# Antibody substitutions against the GTE2 bromodomain

The target was the bromodomain of transcription factor GTE2 from Arabidopsis thaliana: KVLKSMMTTCGQILVKLMKHKWSWVFLNPVDVVGLGLHDYHRIVDKPMDLGTVKMNLEKGLYRSPIDFASDVRLTFTNAMSYNPKGQDVYLMAEKLLSQFDVWFNPT

The starting antibody Fv, numbered sequentially along each chain (H: heavy, L: light; target residues unprefixed): VH: QVQLVQSGAEVKKPGASVKVSCKASGYTYLDANMEWVRQAPRQGLEWMGEISPSYDISRLNQKFKDRVTMTRDTSTSTVYMELSSLRSEDTAVYYCARQTVETGIDYWGQGTLVTVSS VL: DIVMTQTPLSLSVTPGQPASISCRSSQSLLDDAGINELYWYLHKPGQPPQLLIYEASNRASGVPDRFSGSGSGTDFTLKISRVEAEDVGVYYCMQDYTQQITFGGGTKVEIK

This is the structural model for those sequences.
Amino acid sequence: KVLKSMMTTCGQILVKLMKHKWSWVFLNPVDVVGLGLHDYHRIVDKPMDLGTVKMNLEKGLYRSPIDFASDVRLTFTNAMSYNPKGQDVYLMAEKLLSQFDVWFNPT
Amino acid sequence: QVQLVQSGAEVKKPGASVKVSCKASGYTYLDANMEWVRQAPRQGLEWMGEISPSYDISRLNQKFKDRVTMTRDTSTSTVYMELSSLRSEDTAVYYCARQTVETGIDYWGQGTLVTVSS
Amino acid sequence: DIVMTQTPLSLSVTPGQPASISCRSSQSLLDDAGINELYWYLHKPGQPPQLLIYEASNRASGVPDRFSGSGSGTDFTLKISRVEAEDVGVYYCMQDYTQQITFGGGTKVEIK
Repeated sequence: KVLKSMMTTCGQILVKLMKHKWSWVFLNPVDVVGLGLHDYHRIVDKPMDLGTVKMNLEKGLYRSPIDFASDVRLTFTNAMSYNPKGQDVYLMAEKLLSQFDVWFNPT
Repeated sequence: QVQLVQSGAEVKKPGASVKVSCKASGYTYLDANMEWVRQAPRQGLEWMGEISPSYDISRLNQKFKDRVTMTRDTSTSTVYMELSSLRSEDTAVYYCARQTVETGIDYWGQGTLVTVSS
Repeated sequence: DIVMTQTPLSLSVTPGQPASISCRSSQSLLDDAGINELYWYLHKPGQPPQLLIYEASNRASGVPDRFSGSGSGTDFTLKISRVEAEDVGVYYCMQDYTQQITFGGGTKVEIK
């Protein structure tokens, strides 16, 4: 079965993603309390960040590449849902989502 | 029109701290990140770090990570750079500059001279 | 950190003649989207730096068409087709490929 090889590839993609020039905003959970984002949890059902994805991957919590990709994409779609189009975080997330899809979807 | 207006020149002694402000106008403050770049006498440009005003998160030049803090005040559209434990080699003109996703660093403030002398 | 090496250190040019500035990076600046994360700035006396070229070859708004950028990977060139008096200053290349932005050492352009 090639699952172990595919999960290794996921880890390699995550390393590249976390080194991307725009990823530094997404490496840790959003500090909802510190930023005073009173509506954050109403808009974002499942908070996610690349640091949590890394931890989950290292702990073997993803059963498939699809589950891994779902959390990576969620990191960026959460940011694009919460932040207005045109803001710095929205634009950075949009670029990273596009780049991840290129790396993950072998086309 | 985009303007970045910085606080005035400062003279400091070794071991002190300096906090430089950069007030943004002419664009939506949260649409772009802010860079800090310095230039020491007879030296080139040196990047110090970048702040996202939206999330109050910074990436810093590893050379300065223990001495630099970047903050912001959204109510006044102002970012700040604080450099601590000053040394004479920190004498420089400090610039803030707007960073956009599309074109990179495009508009720069007028610069703030910080002089560190005994 | 990516080291950015500019040559020459200085350049003395007769008005109306071309000028060429080289920038070499210690590793490739070409990203997986085919974009070179290389930028050119001009620091004129008494003014803050200004953006000339972004992503290796695109002129920034308001920059005259006598300025052009070229190159890919590790080798980049800024050309001024006809140098004018207003072009005097120090030219810097910059990379924004990693999370650690670095500048080249600068090239001083003078009129002789």

Every structure and binding effect described here was predicted by computer rather than measured.

## L:Y39A

L:Y39, in CDR-L1, only grazed the target's K21. Replacing it with alanine left predicted affinity about the same, and the starting design remained the parent. Alanine made no lasting contact, suggesting that the ring had contributed little.

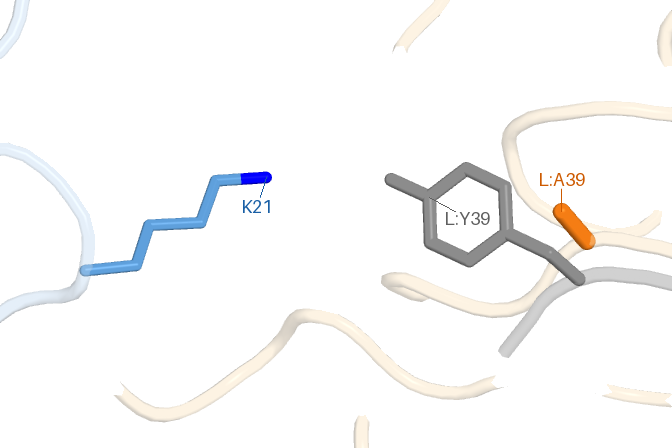
L:Y39A beside K21, with the old side chain gray, the new one orange and the target blue. Dashes in these pictures mark polar contacts in a single prediction; only those that persist from model to model count as bonds in the text.

## H:Q99Y

H:Q99, in CDR-H3, rested against W22. With tyrosine there, predicted affinity was higher, and this mutant became the parent. The tyrosine hydrogen-bonded to W22 and leaned on M92, which H:V101 now also touched. A ring with a polar tip apparently suited this patch, outweighing a lost hydrogen bond between L:Q99 and S23.

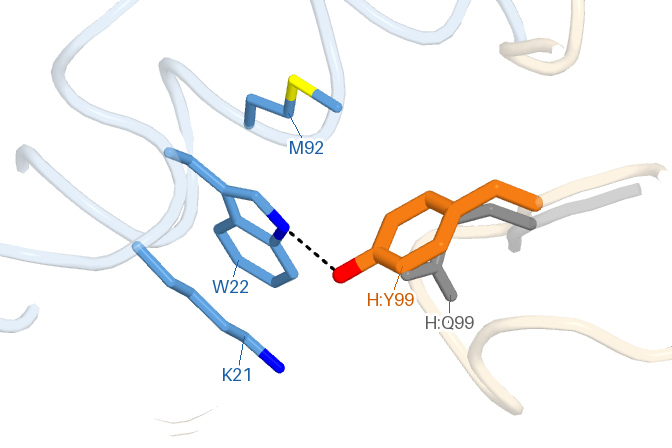
H:Q99Y with K21, W22 and M92.

## H:A32N

H:A32, in CDR-H1, lay at the edge of D88. Asparagine made no real difference to predicted affinity and was not kept. It sat closer against D88, but H:S52 lost contact with W24, perhaps cancelling any benefit.

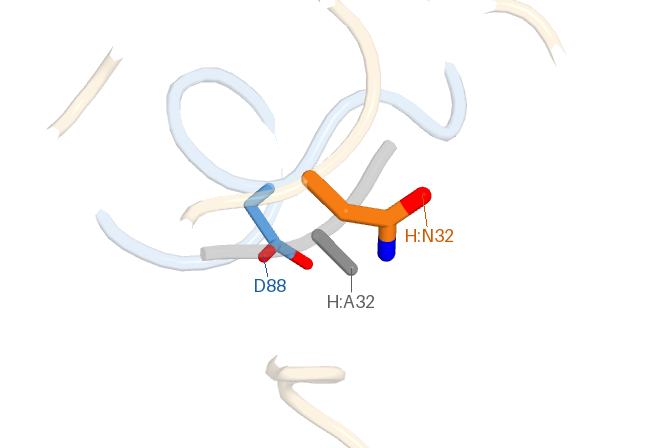
H:A32N next to D88.

## H:A32S

The same alanine, brushing D88, next became serine. Predicted affinity held level, so the parent stayed. Serine hardly reached D88, and H:S52 again came away from W24. A small polar group seemed to offer little here.

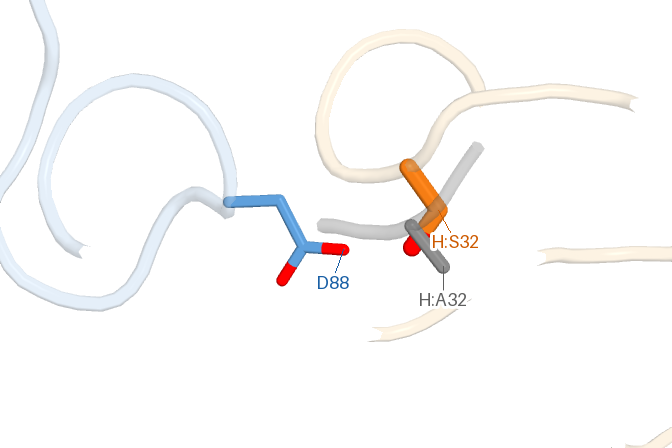
H:A32S next to D88.

## H:D31H/H:E50Y/L:Y97D

In the parent, H:D31 touched Q87, H:E50 in CDR-H2 lay against W24, and L:Y97 skimmed K21. Together, these substitutions were expected to hurt badly and were dropped. The mutant could not be placed reliably on the target, so its contacts offered no explanation.

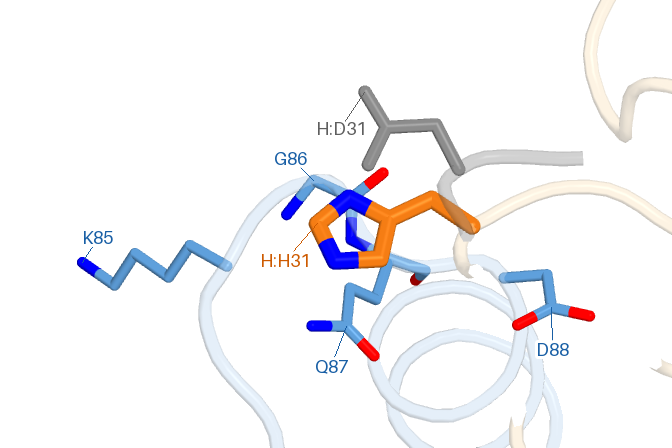
H:D31H laid onto the parent's pose, near G86, Q87 and D88.

## H:L30M/H:E50Y/L:D32S

H:L30 lightly touched Q87 and H:E50 met W24, while L:D32 formed a salt bridge with K16 and both contacted and hydrogen-bonded to W103. Predicted affinity was far lower, and the parent stood. Again, no trustworthy pose emerged. This mutant shared H:E50Y with the previous one, hinting at crowding beside W24, though serine also removed the charge that paired with K16.

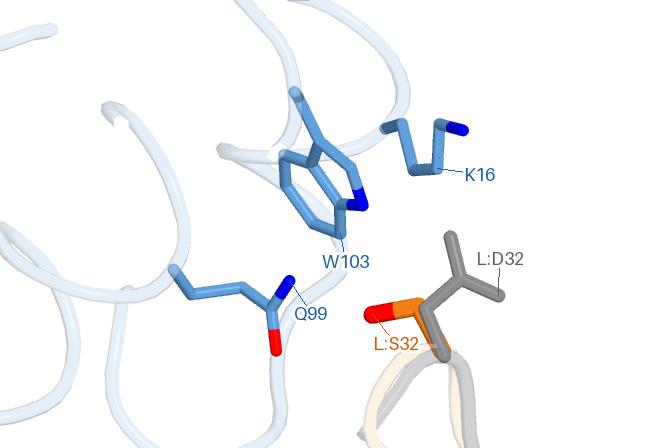
L:D32S laid onto the parent's pose, near the target's K16, Q99 and W103.

## H:L30H/H:D31L/H:S52F

H:L30 grazed Q87, H:D31 sat more firmly against it, and H:S52 touched W24. The combination had much lower predicted affinity and was set aside. Histidine stayed marginal, leucine lost the Q87 contact, and phenylalanine spread across W24, V25 and V89. The ring may have been too bulky despite its extra contacts, or the CDR-H1 changes may have been costly.

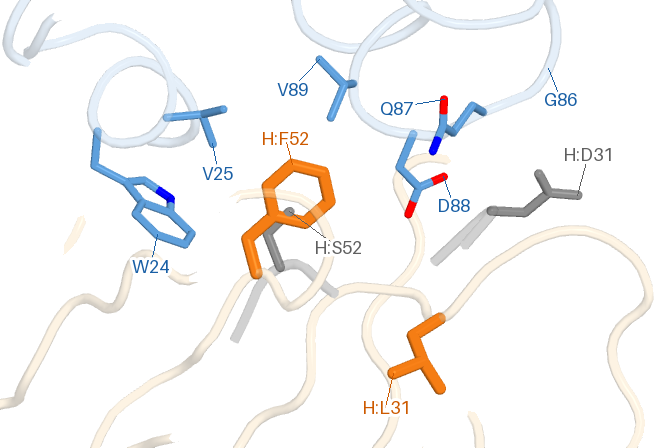
H:S52F and H:D31L with W24, V25, Q87 and V89.

## H:I57Y

H:I57, in CDR-H2, nestled against W24 and V25. Tyrosine was expected to hurt severely, so isoleucine stayed. The ring kept both contacts, reached L35 and hydrogen-bonded to the backbone of the target's D31. These contacts did not explain the drop, although a compact branched side chain may fit with less strain.

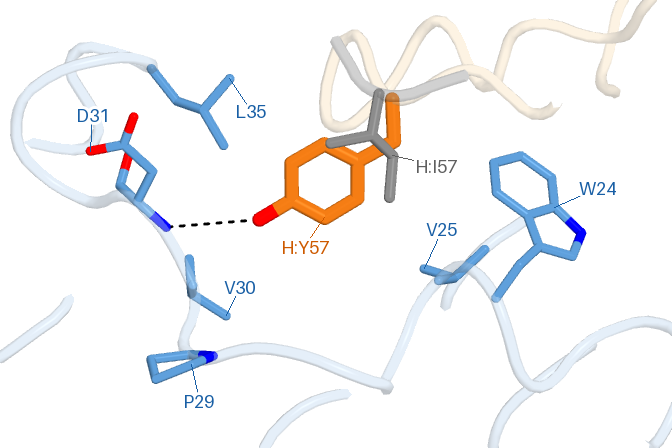
H:I57Y with the target's W24, V25, D31 and L35.

## H:Y29L/L:E37N

H:Y29 had no persistent target contact, whereas L:E37, in CDR-L1, lay along K21 and formed a salt bridge with it. The pair raised predicted affinity, and both were carried forward. Asparagine hydrogen-bonded to K21, and L:D96, already paired with that lysine, settled against it. Perhaps K21 needed no second acidic partner. H:L29 stayed off the target but could have helped by shaping its loop.

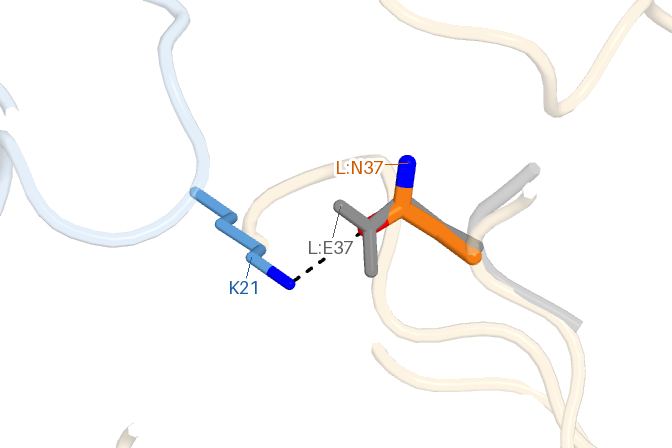
L:E37N beside K21.

## H:Y99F/L:D96P

H:Y99 hydrogen-bonded to W22, and L:D96, in CDR-L3, held the remaining salt bridge to K21. Predicted affinity was lower for this mutant, which was not kept. Phenylalanine still touched W22 but lacked the hydroxyl for that bond, and proline scarcely reached K21. Either loss could have mattered, as could proline's constraint on the backbone.

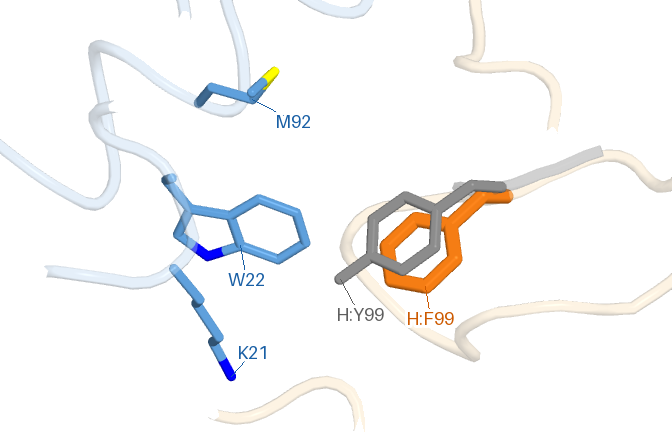
H:Y99F with K21, W22 and M92.

## H:N33R/H:S52V/L:D96Q

H:N33 loosely bordered W24, D88 and M92, H:S52 met W24, and L:D96 paired with K21. These substitutions were expected neither to help nor to hurt, leaving the parent in place. Arginine remained peripheral, valine kept the W24 contact, and glutamine lay against K21 without a salt bridge. A new hydrogen bond from H:E50 to W24 may have offset that loss and H:V101's retreat from D88 and M92.

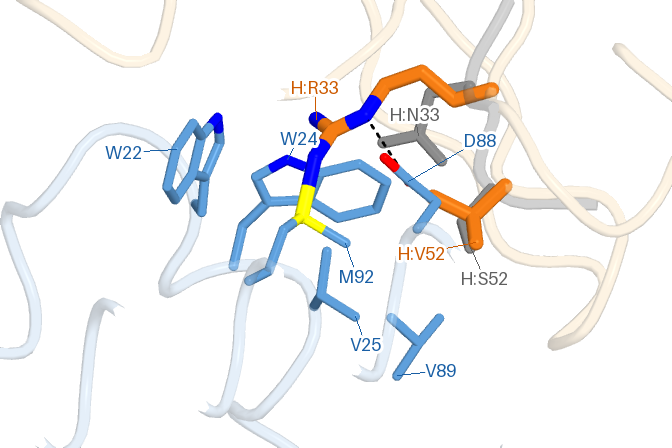
H:N33R and H:S52V with W22, W24, D88 and M92.

## H:A32K/H:S54V/H:T100Y

All three original residues made only glancing contacts: H:A32 and H:T100 with D88, and H:S54 with L35, Q87 and V89. Predicted affinity came out higher, making this mutant the parent. Lysine rested on D88 and valine on V89, while tyrosine only skirted D88 and L91. Nearby, H:N33 gained a backbone hydrogen bond to D88, and H:E102 a salt bridge to K95. The hydrophobic match with V89 plausibly contributed, but no substitution was tested alone.

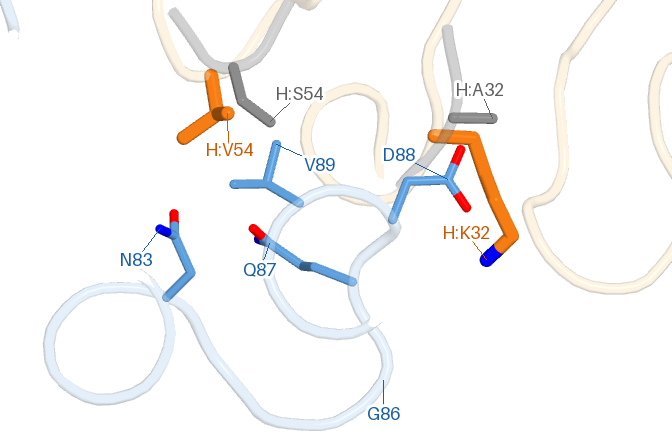
H:S54V and H:A32K with Q87, D88 and V89.

## H:Y99R/H:V101W/H:E102V

Within CDR-H3, H:Y99 engaged W22 and M92, H:V101 sat among W22, D88, L91, M92 and K95, and H:E102 paired with K95. Changing all three was expected to hurt, and the parent was retained. Arginine made only faint contacts, tryptophan lost the hold on D88, and H:V102 did not engage the target. Losing the W22 hydrogen bond and the K95 salt bridge probably contributed, and L:D32's bridge to K16 disappeared too.

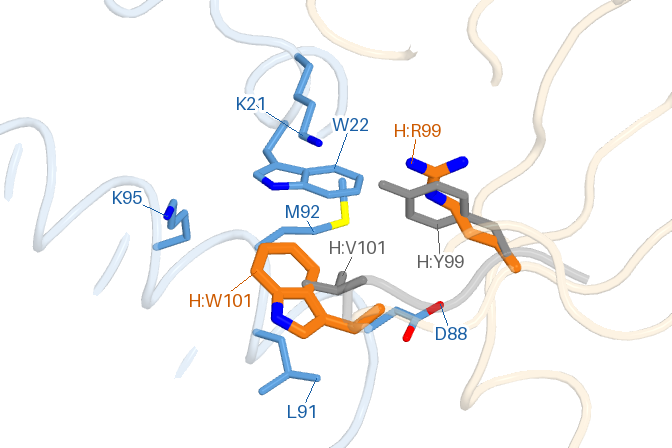
H:V101W and H:Y99R with W22, D88, L91, M92 and K95.

## H:Y55I/H:D56R/H:Y100N

H:Y55, in CDR-H2, covered V25, V30 and V89 and hydrogen-bonded to N83. H:D56 just reached L35, as H:Y100 did D88 and L91. Predicted affinity fell, so none of these substitutions was kept. Isoleucine contacted L35 instead of the valines, arginine met L35 and bonded to the G34 backbone, and asparagine stayed marginal. Even with a new H:K32 salt bridge to D88, these gains apparently could not replace H:Y55's ring and hydroxyl.

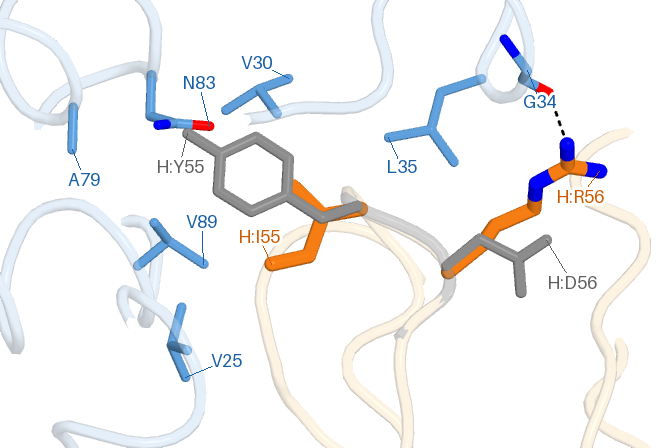
H:Y55I and H:D56R with V25, V30, G34, L35, N83 and V89.

## H:D31S/H:K32Y/H:N33R

This CDR-H1 stretch held D88 through backbone hydrogen bonds at H:D31 and H:N33 and close contact at H:K32. The mutant's predicted affinity was lower, and the parent stayed. Serine preserved its backbone bond, tyrosine hardly met D88, and arginine touched M92 and formed a salt bridge with D88. However, H:Y99 lost M92 and H:V101 lost D88, suggesting that in this combination arginine competed with CDR-H3.

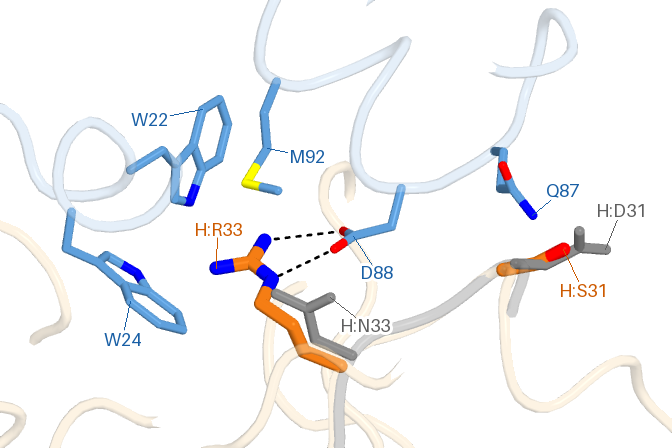
H:N33R and H:D31S with Q87, D88 and M92.

## H:Y29L/H:A32K/H:S54V/H:Q99Y/H:T100Y/L:E37N

The best design combined these substitutions, with a confidently modelled interface and far higher predicted affinity than the start: VH: QVQLVQSGAEVKKPGASVKVSCKASGYTLLDKNMEWVRQAPRQGLEWMGEISPVYDISRLNQKFKDRVTMTRDTSTSTVYMELSSLRSEDTAVYYCARYYVETGIDYWGQGTLVTVSS VL: DIVMTQTPLSLSVTPGQPASISCRSSQSLLDDAGINNLYWYLHKPGQPPQLLIYEASNRASGVPDRFSGSGSGTDFTLKISRVEAEDVGVYYCMQDYTQQITFGGGTKVEIK

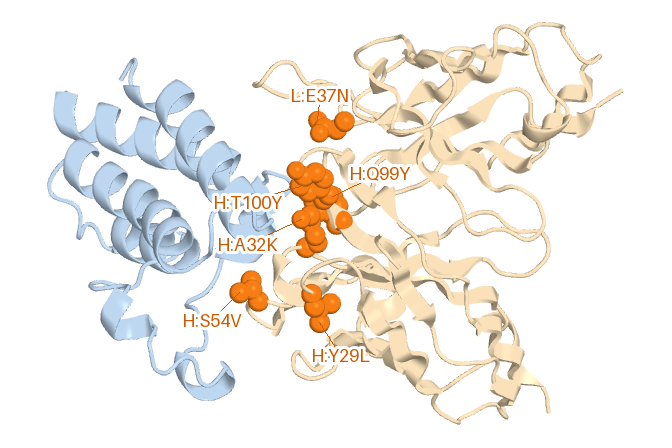
The final complex, with the target pale blue, the binder pale orange and the substituted side chains as orange spheres.

## What this target wants

The predictions favored tyrosines where hydrophobic surface adjoined a hydrogen-bond partner: H:Y99 at W22 and M92, and H:Y55 at the valine cluster and N83. Compact branched residues suited the neighboring surfaces, with H:I57 on W24 and V25, H:V54 on V89, and H:V101 among W22, L91 and M92.

Around that core, the favored design held D88 with backbone hydrogen bonds and offered acids to the lysines: L:D32 to K16, H:E102 to K95 and L:D96 to K21. K21 also accepted neutral amides, such as L:N37.

The clearest thing to avoid was tyrosine in place of H:I57. Aromatic replacements for H:E50 and H:S52, also beside W24, appeared only in combinations, but each had far lower predicted affinity. The predictions favored preserving the fit around W22 and W24 over simply adding contacts.